# A nanobody against a Paenibacillus DUF2642 protein

The target is a DUF2642 domain-containing protein from Paenibacillus, possibly a single domain of it.

Target sequence: MYYEAGRPTMPMSSATAVPPGKYMYTPELPHLMQALRPTYWVVTEPVFMDHLLMHVDQKIRLETAAGPLAGTLAGVAVDHVQIDVNGVPHHVRLSQIVYFTKA

Starting nanobody (VHH): DVQLVESGGGVVQPGGSLRLSCVASGYVSSINLVGWYRQAPGKEREKVAHITYRGDIAYADSAKGRFTISRDESKNTVYLQMNSLRPEDTAAYYCRAHTNLTPDSYWGQGTLVTVSS

In silico complex, binder last:
């Protein structure tokens, strides 16, 4: 079965937590979405997240709303990243990152 | 949670080849990045290669041109094909998976590669 990203008919994994970017679909998806009806929203930027993901374990510099952070990118989740600054984990919301550079 | 099991290590002569396998189980649909790492005796663990859920690949300089990372999604398996092996490639090789749910990662127990005449 073949699907395109961004179309209503997309392949579905069995997981209930679907990463951003490509859309996944099964016949069960409409019922699951109705049951999950969340009371809040998370805005994601999947292309930006994919670019960050390429730099896991590399030193990067994040320009955040609270100022710059330079450290090793430890991981990328759907709504935040972990950057290790001098061995101290910092968890930075994706919505609070203005840009990043390689360090 | 995600569990990883590596296999395929062994003893080979210089110039030889090995293919390492990393089989993932558990909540595998959350995995967004799988990497291979190695640690030689007396050295720090270093990244060798990675592959993202979209299929984007990167290699360390020491691996470029000799090692190939690949994935078989139907088997939840990531491979590292190692060619033209050298004595300096001797190390314990580890698979590491990252998830999209938290910044945490999961490690396998490792597989030993020895390159010697």
């Amino acid at each position: 079965m073949y699907y395109e990203a961004g179309r209503p008919t997309m392949p579905m994994s069995s997981a209930t937590a679907v990463p951003p970017g490509k859309y996944m679909y099964t016949p069960e998806l409409p019922h699951l979405m109705q049951a999950l009806r969340p009371t809040y929203w998370v805005v994601t930027e999947p292309v930006f997240m994919d670019h960050l993901l390429m730099h896991v374990d590399q030193k990067i510099r994040l320009e955040t709303a609270a100022g710059p952070l330079a450290g090793t990118l430890a991981g990328v989740a759907v709504d935040h990243v972990q950057i290790d600054v001098n061995g101290v984990p910092h968890h930075v919301r994706l919505s609070q990152i203005v840009y990043f550079t390689k360090a | 949670d995600v569990q990883l099991v590596e296999s395929g290590g062994g003893v080979v002569q210089p110039g030889g080849s090995l293919r390492l396998s990393c089989v993932a189980s558990g909540y595998v649909s959350s995995i967004n990045l799988v990497g291979w790492y190695r640690q030689a005796p007396g050295k720090e663990r270093e990244k060798v290669a990675h592959i993202t859920y979209r299929g984007d690949i990167a290699y360390a300089d020491s691996a470029k041109g000799r090692f190939t990372i690949s994935r078989d999604e139907s088997k939840n398996t990531v491979y590292l094909q190692m060619n033209s092996l050298r004595p300096e490639d001797t190390a314990a090789y580890y698979c590491r998976a990252h998830t999209n749910l938290t910044p945490d990662s999961y490690w396998g127990q490792g597989t030993l590669v020895t390159v010697s005449s």

All structures and outcomes here are computed predictions, untested by experiment. Residues are numbered sequentially along each chain, not by an antibody scheme.

The starting design spans a helical stretch of the target and the neighbouring strands and loops. In CDR2, binder Y53 and R54 meet target D50 through a hydrogen bond and a salt bridge, while binder H50 and D56 lie against target M54. In CDR1, N32 and L33 cover target L53. Binder Y37, K47 and R96 surround target D57. Further along CDR3, H98 touches target V56, N100 pairs its backbone with that of target V78, and P103 rests on target G75, H80 and Q82.

Each variant is made from, and compared with, the reference, meaning the best design so far.

## 1. S29Q+R96P

Binding to the target under S29Q+R96P is predicted to be severely impaired. Binder S29 in CDR1 has no steady contact, whereas R96 in CDR3 forms a salt bridge with target D57. The variant cannot be placed reliably on the target. Proline removes the charge and restricts the backbone, making R96P the likelier cause, although the two mutations are not separated.

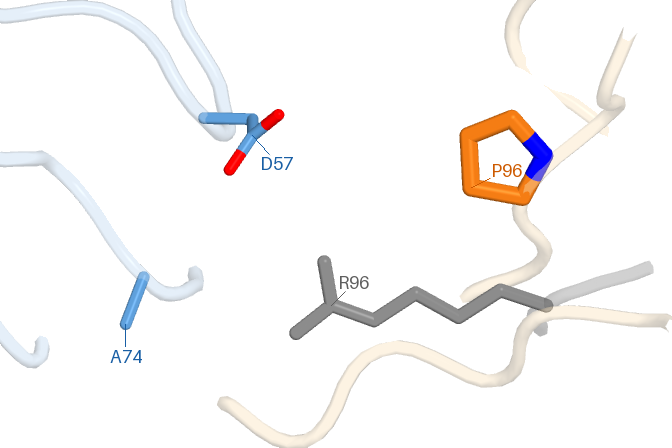
R96P near target D57 and A74, with the old side chain gray, the new one orange and target residues blue. Throughout, dashed lines are the polar contacts of just the one model drawn; a bond that most other predictions lack is treated as absent in the text.

## 2. N32F

Carrying N32F, the binder forms a predicted interaction weaker than that of the reference. Binder N32 lies against target L53 and hydrogen-bonds to the backbone of target V76. With phenylalanine, no dependable binding arrangement emerges. The ring cannot make that hydrogen bond and may be too bulky for the site.

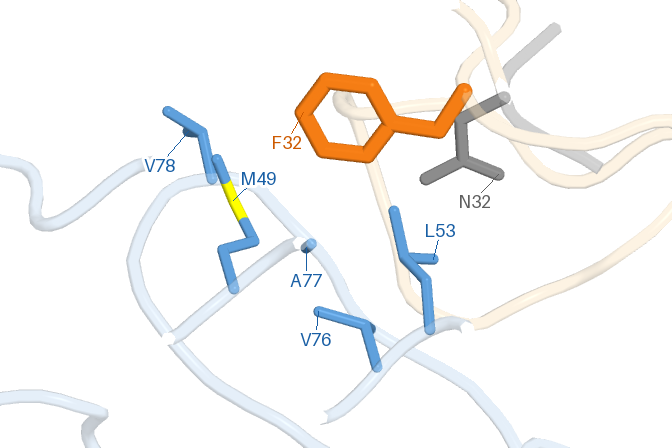
N32F with target M49, L53, V76, A77 and V78.

## 3. H98R

After H98R, predicted binding is greatly reduced. Binder H98 touches target V56 in the reference, but the variant's position on the target is uncertain. A long, charged side chain may be hard to accommodate beside this nonpolar residue, even with the acidic target D57 nearby.

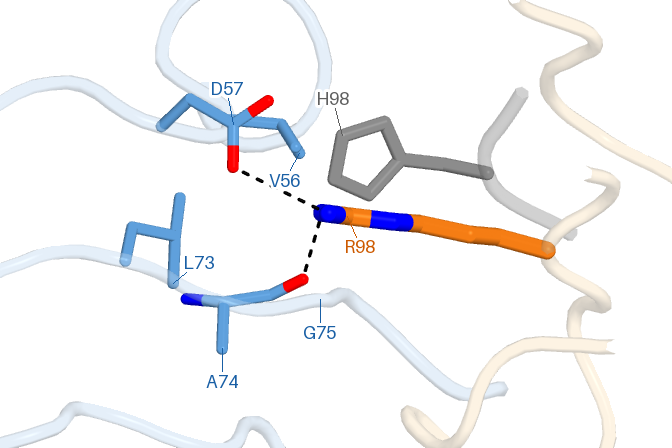
H98R with target V56, D57, L73, A74 and G75.

## 4. L33I+N100H

The L33I+N100H variant loses predicted affinity. In the reference, binder L33 sits against target L53 and V56, and binder N100 makes a backbone hydrogen bond with target V78. The variant yields no convincing complex. Isoleucine branches closer to the backbone than leucine and may fit the hydrophobic patch less well, but either mutation could be responsible.

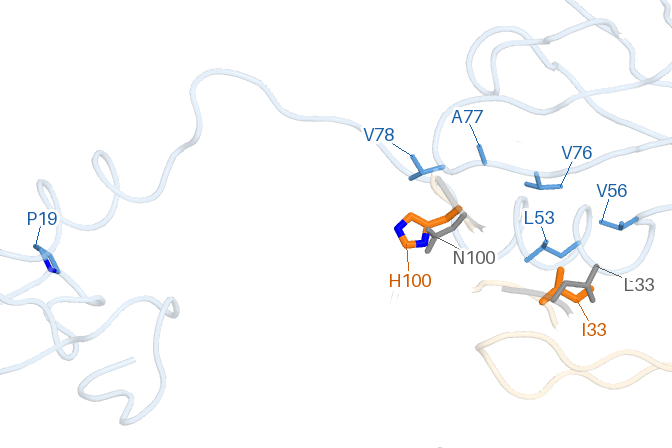
L33I and N100H with target P19, L53, V56 and V76 to V78.

## 5. Y53H

Binding under Y53H is predicted to be preserved. Histidine at this CDR2 position keeps the hydrogen bond to target D50 but gives up tyrosine's packing against target D50 and L53. Binder H98 also loses touch with target V56. These packing contacts appear dispensable here, but without a gain the mutation is not carried forward.

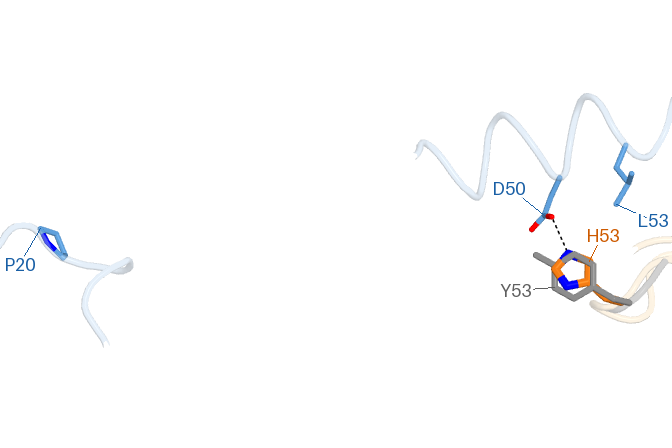
Y53H with target P20, D50 and L53.

## 6. L33E+P103V

Carrying L33E+P103V, the binder is expected to interact more weakly than the reference. Binder L33 normally covers target L53 and V56, and binder P103 meets target G75, H80 and Q82. The variant's placement is too uncertain to assign new contacts. A carboxylate facing hydrophobic residues is a plausible liability, though its effect cannot be separated from that of the valine.

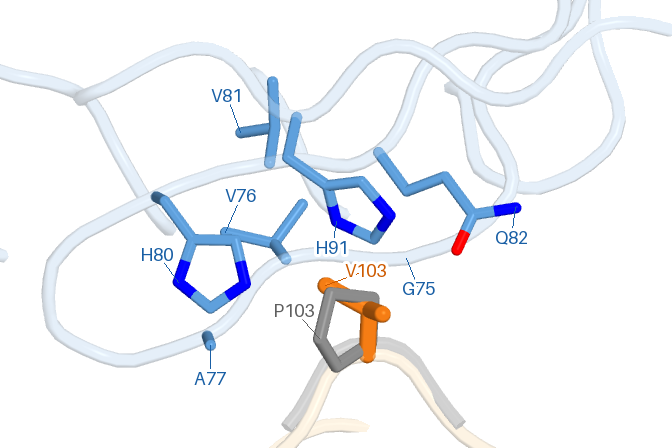
P103V with target G75, H80, Q82 and their neighbours.

## 7. N100R

After N100R, predicted binding is essentially unchanged, and the starting design remains the reference. The hydrogen bond from binder position 100 to target V78 joins two backbones, so arginine makes it just as asparagine does. The contact between binder H98 and target V56 disappears, again without evident cost.

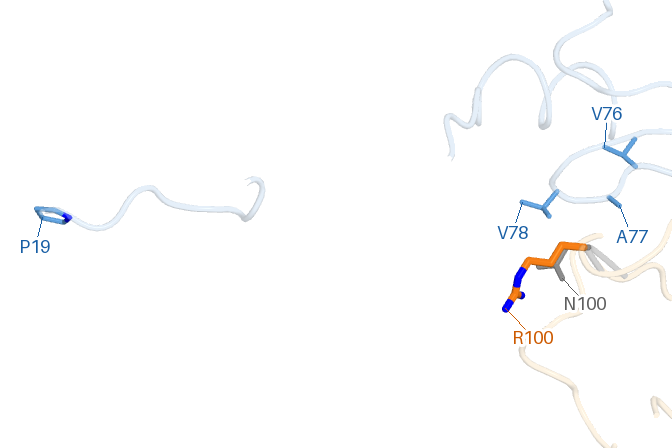
N100R with target P19, V76, A77 and V78.

## 8. D56N

The D56N variant gains greatly in predicted affinity and becomes the reference. Binder D56 only rests against target M54; N56 keeps that contact and adds a hydrogen bond to target D50. Binder T52 joins the interface, hydrogen-bonding to target D50 and packing against target D50 and M54. In exchange, target D50 loses its hydrogen bond with binder Y53 and its salt bridge with binder R54, and binder H98 leaves target V56.

Asparagine is nearly the size of aspartate, but is neutral and can donate a hydrogen bond. The likely benefit is that repulsion between two acidic groups gives way to an attraction, letting CDR2 settle differently on the helix.

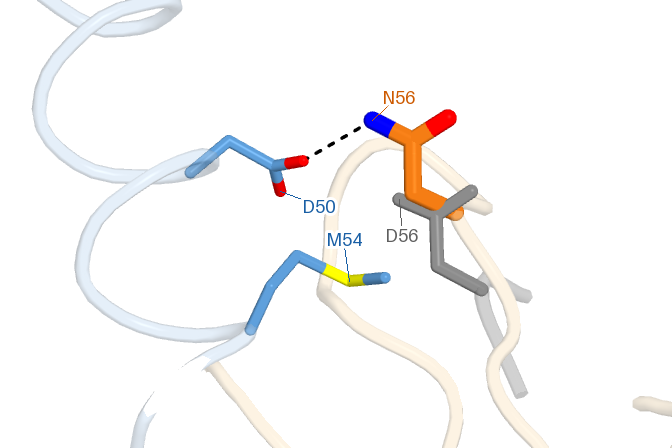
D56N with target D50 and M54.

## 9. P103T

Binding under P103T is predicted to be improved, and the mutation joins D56N in the reference. Binder T103 retains proline's contacts with target G75, H80 and Q82, reaches target V81, and hydrogen-bonds to target Q82. Threonine seems to suit this strand surface because it offers both a methyl group and a hydroxyl in a compact side chain.

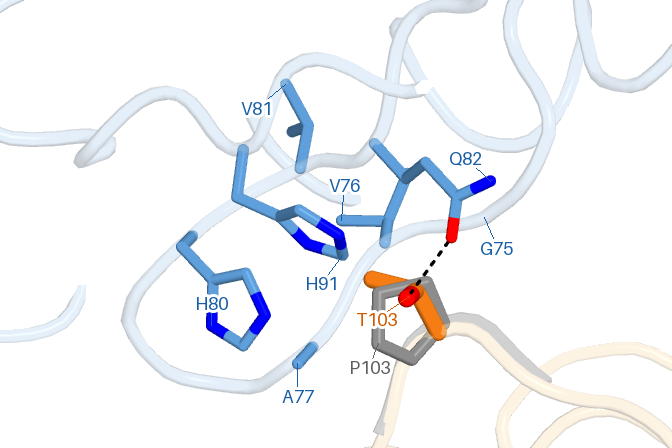
P103T with target G75, H80, V81, Q82 and their neighbours.

## 10. N56T

Carrying N56T, the binder forms a weaker modelled interaction than the reference. Binder T56 still hydrogen-bonds to target D50 and touches target M54. The losses fall on its neighbours: binder T52, Y53 and R54 no longer pack against target M54, D50 and V47, respectively. A neutral donor is apparently not sufficient, and threonine's branched shape may disturb the seating of the loop.

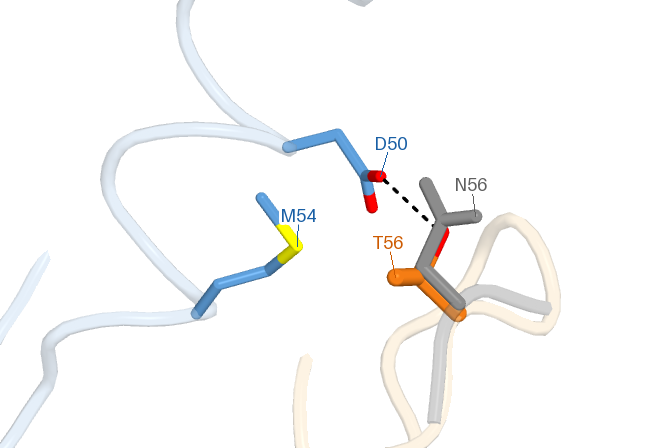
N56T with target D50 and M54.

## 11. A58F

After A58F, computed binding stays about level, and the mutation is not kept. Binder A58 in CDR2 only grazes target M54, and phenylalanine merely brushes target M54 and Q58. The position appears to lie at the rim of the interface, where a ring finds room but little to grip.

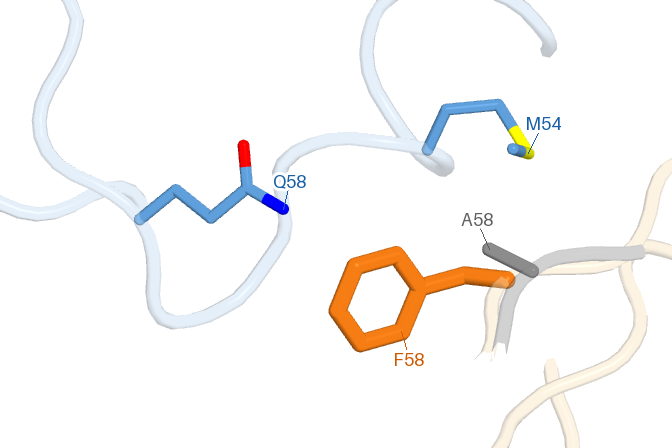
A58F with target M54 and Q58.

## 12. N32S+T103A

The N32S+T103A variant is predicted to lose affinity. Binder S32 still touches target L53 but lacks the hydrogen bond to the backbone of target V76. Binder A103 keeps only target G75, losing the packing against target H80, V81 and Q82 and the hydrogen bond to the last of these. Both shortened side chains shed contacts, so both may contribute.

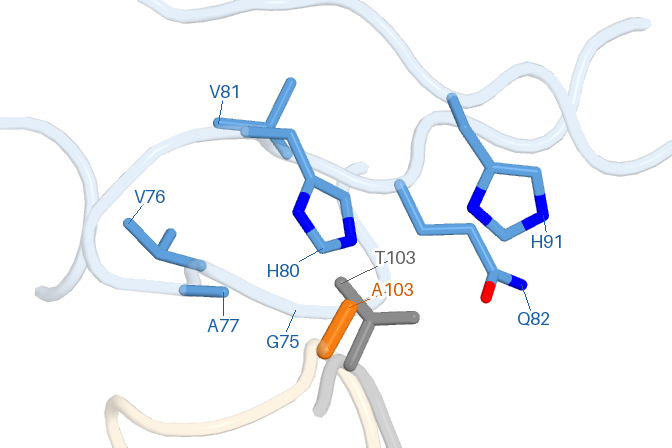
T103A with target G75, H80, V81, Q82 and their neighbours.

## 13. T103Q

Binding under T103Q is predicted to be strongly impaired. Binder Q103 hydrogen-bonds to target H80 instead of Q82 and touches both, but loses target G75 and V81. In CDR2, binder N56 gains packing against target D50, while binder Y53 loses its packing there and binder R54 its backbone hydrogen bond. Glutamine is probably too long to sit where threonine does, and may shift the whole binder.

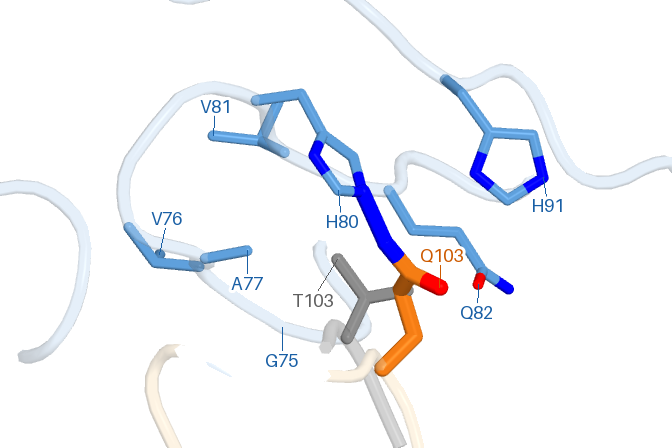
T103Q with target G75, H80, V81, Q82 and their neighbours.

## 14. N100S

Carrying N100S, the binder forms a predicted interaction that roughly matches the reference, which is retained. Binder S100 preserves the backbone hydrogen bond with target V78. Shortening the side chain seems to matter as little as lengthening it to arginine.

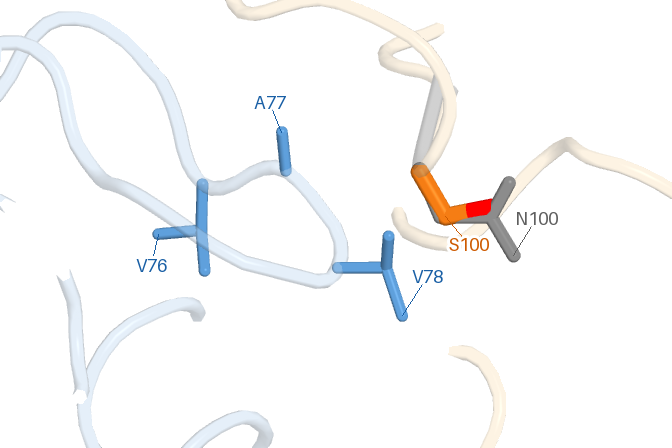
N100S with target V76, A77 and V78.

## 15. N100M

After N100M, predicted binding is about the same, and asparagine stays. Binder M100 makes the same backbone bond to target V78. Charged, small polar and hydrophobic replacements thus behave alike, as expected where recognition depends on the main chain.

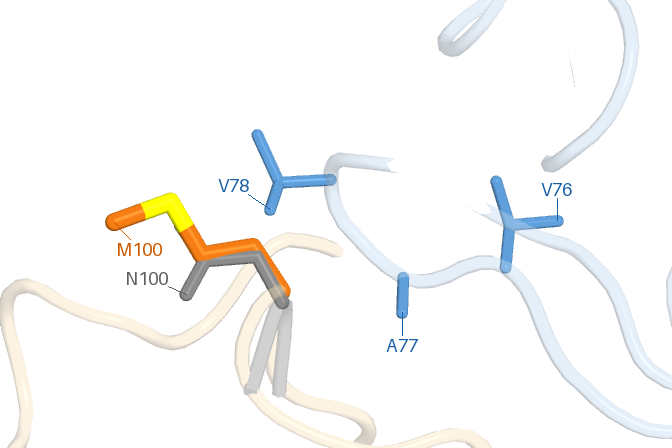
N100M with target V76, A77 and V78.

## 16. T99F

The T99F variant loses computed affinity. Both threonine and phenylalanine at this CDR3 position only skim target V76 and A77, so the local contacts do not explain the result. Binder R54 loses its backbone hydrogen bond to target D50, which may indicate an indirect change in how the binder sits.

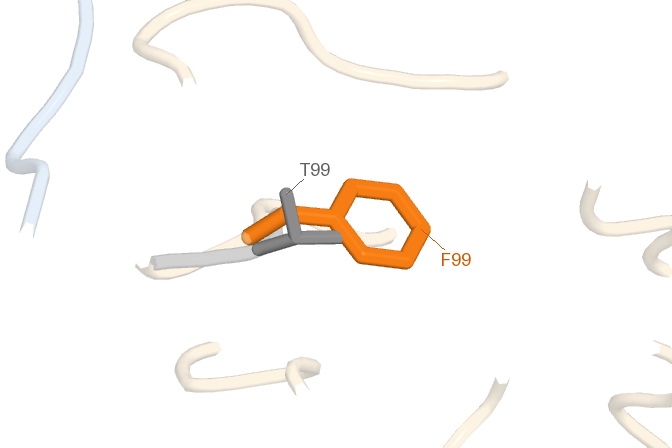
T99F, with no target residue close enough to be drawn.

## 17. R54L+T102S

Binding under R54L+T102S is predicted to be improved, and both mutations enter the reference. Binder L54, like the arginine it replaces, lies against target V47 and D50 and makes a backbone hydrogen bond to the latter. Binder S102, like threonine, has only marginal contact with target V76 and A77. The unchanged contacts leave the gain unexplained. Leucine may better suit the nonpolar target V47 now that arginine's salt bridge is gone, but neither mutation is tested alone.

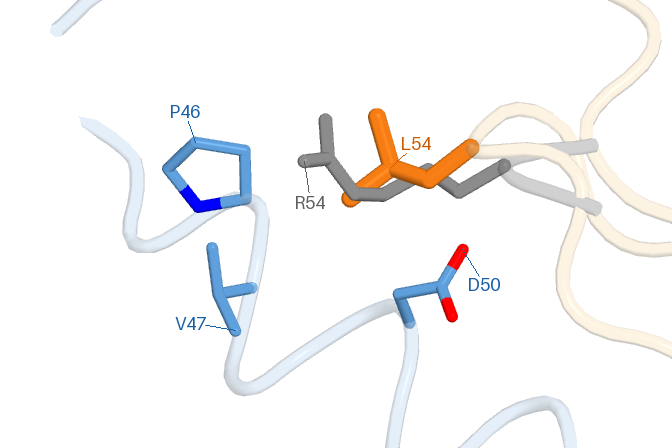
R54L with target P46, V47 and D50.

## The final design

The best design carries R54L+D56N+T102S+P103T. It is predicted to bind far better than the starting design, and its interface is modelled with confidence.

Final sequence: DVQLVESGGGVVQPGGSLRLSCVASGYVSSINLVGWYRQAPGKEREKVAHITYLGNIAYADSAKGRFTISRDESKNTVYLQMNSLRPEDTAAYYCRAHTNLSTDSYWGQGTLVTVSS

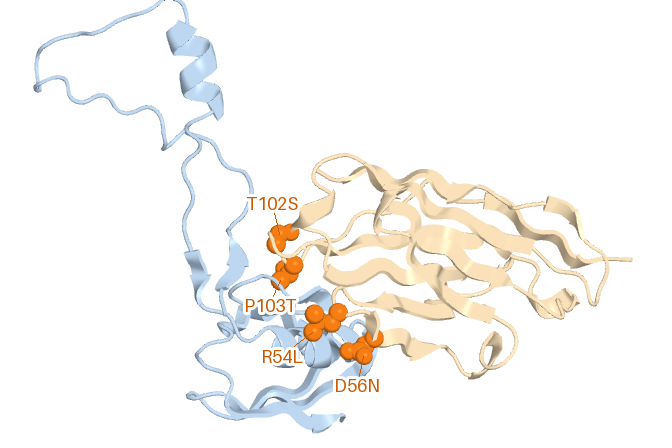
The whole final complex, with the target pale blue, the binder pale orange and the side chains that differ from the start as orange spheres.

## What this target wants from a binder

Around target D50 and M54, the predictions favor neutral hydrogen-bond donors in CDR2. Asparagine is preferred over aspartate or threonine at binder position 56, with binder T52 bonding alongside it. Binder position 53 accepts tyrosine or histidine in the starting design, and leucine at 54 is favored when paired with serine at 102.

On the strand surface of target G75 and H80 to Q82, they favor a compact side chain that both packs and hydrogen-bonds, namely threonine at binder position 103. Target V78 pairs with the backbone of binder position 100, leaving that side chain fairly free.

The best predicted design also retains binder N32 for the backbone of target V76, binder L33 for the hydrophobic target L53 and V56, and binder Y37, K47 and R96 around target D57. The evidence here is uneven, since binder L33 and R96 are changed only in pairs, and Y37 and K47 not at all.

The predictions disfavor phenylalanine at binder positions 32 and 99, arginine at 98 and glutamine at 103. No mutation that adds substantial bulk improves predicted binding; the clearest gains come from residues of similar size with better-matched polar groups.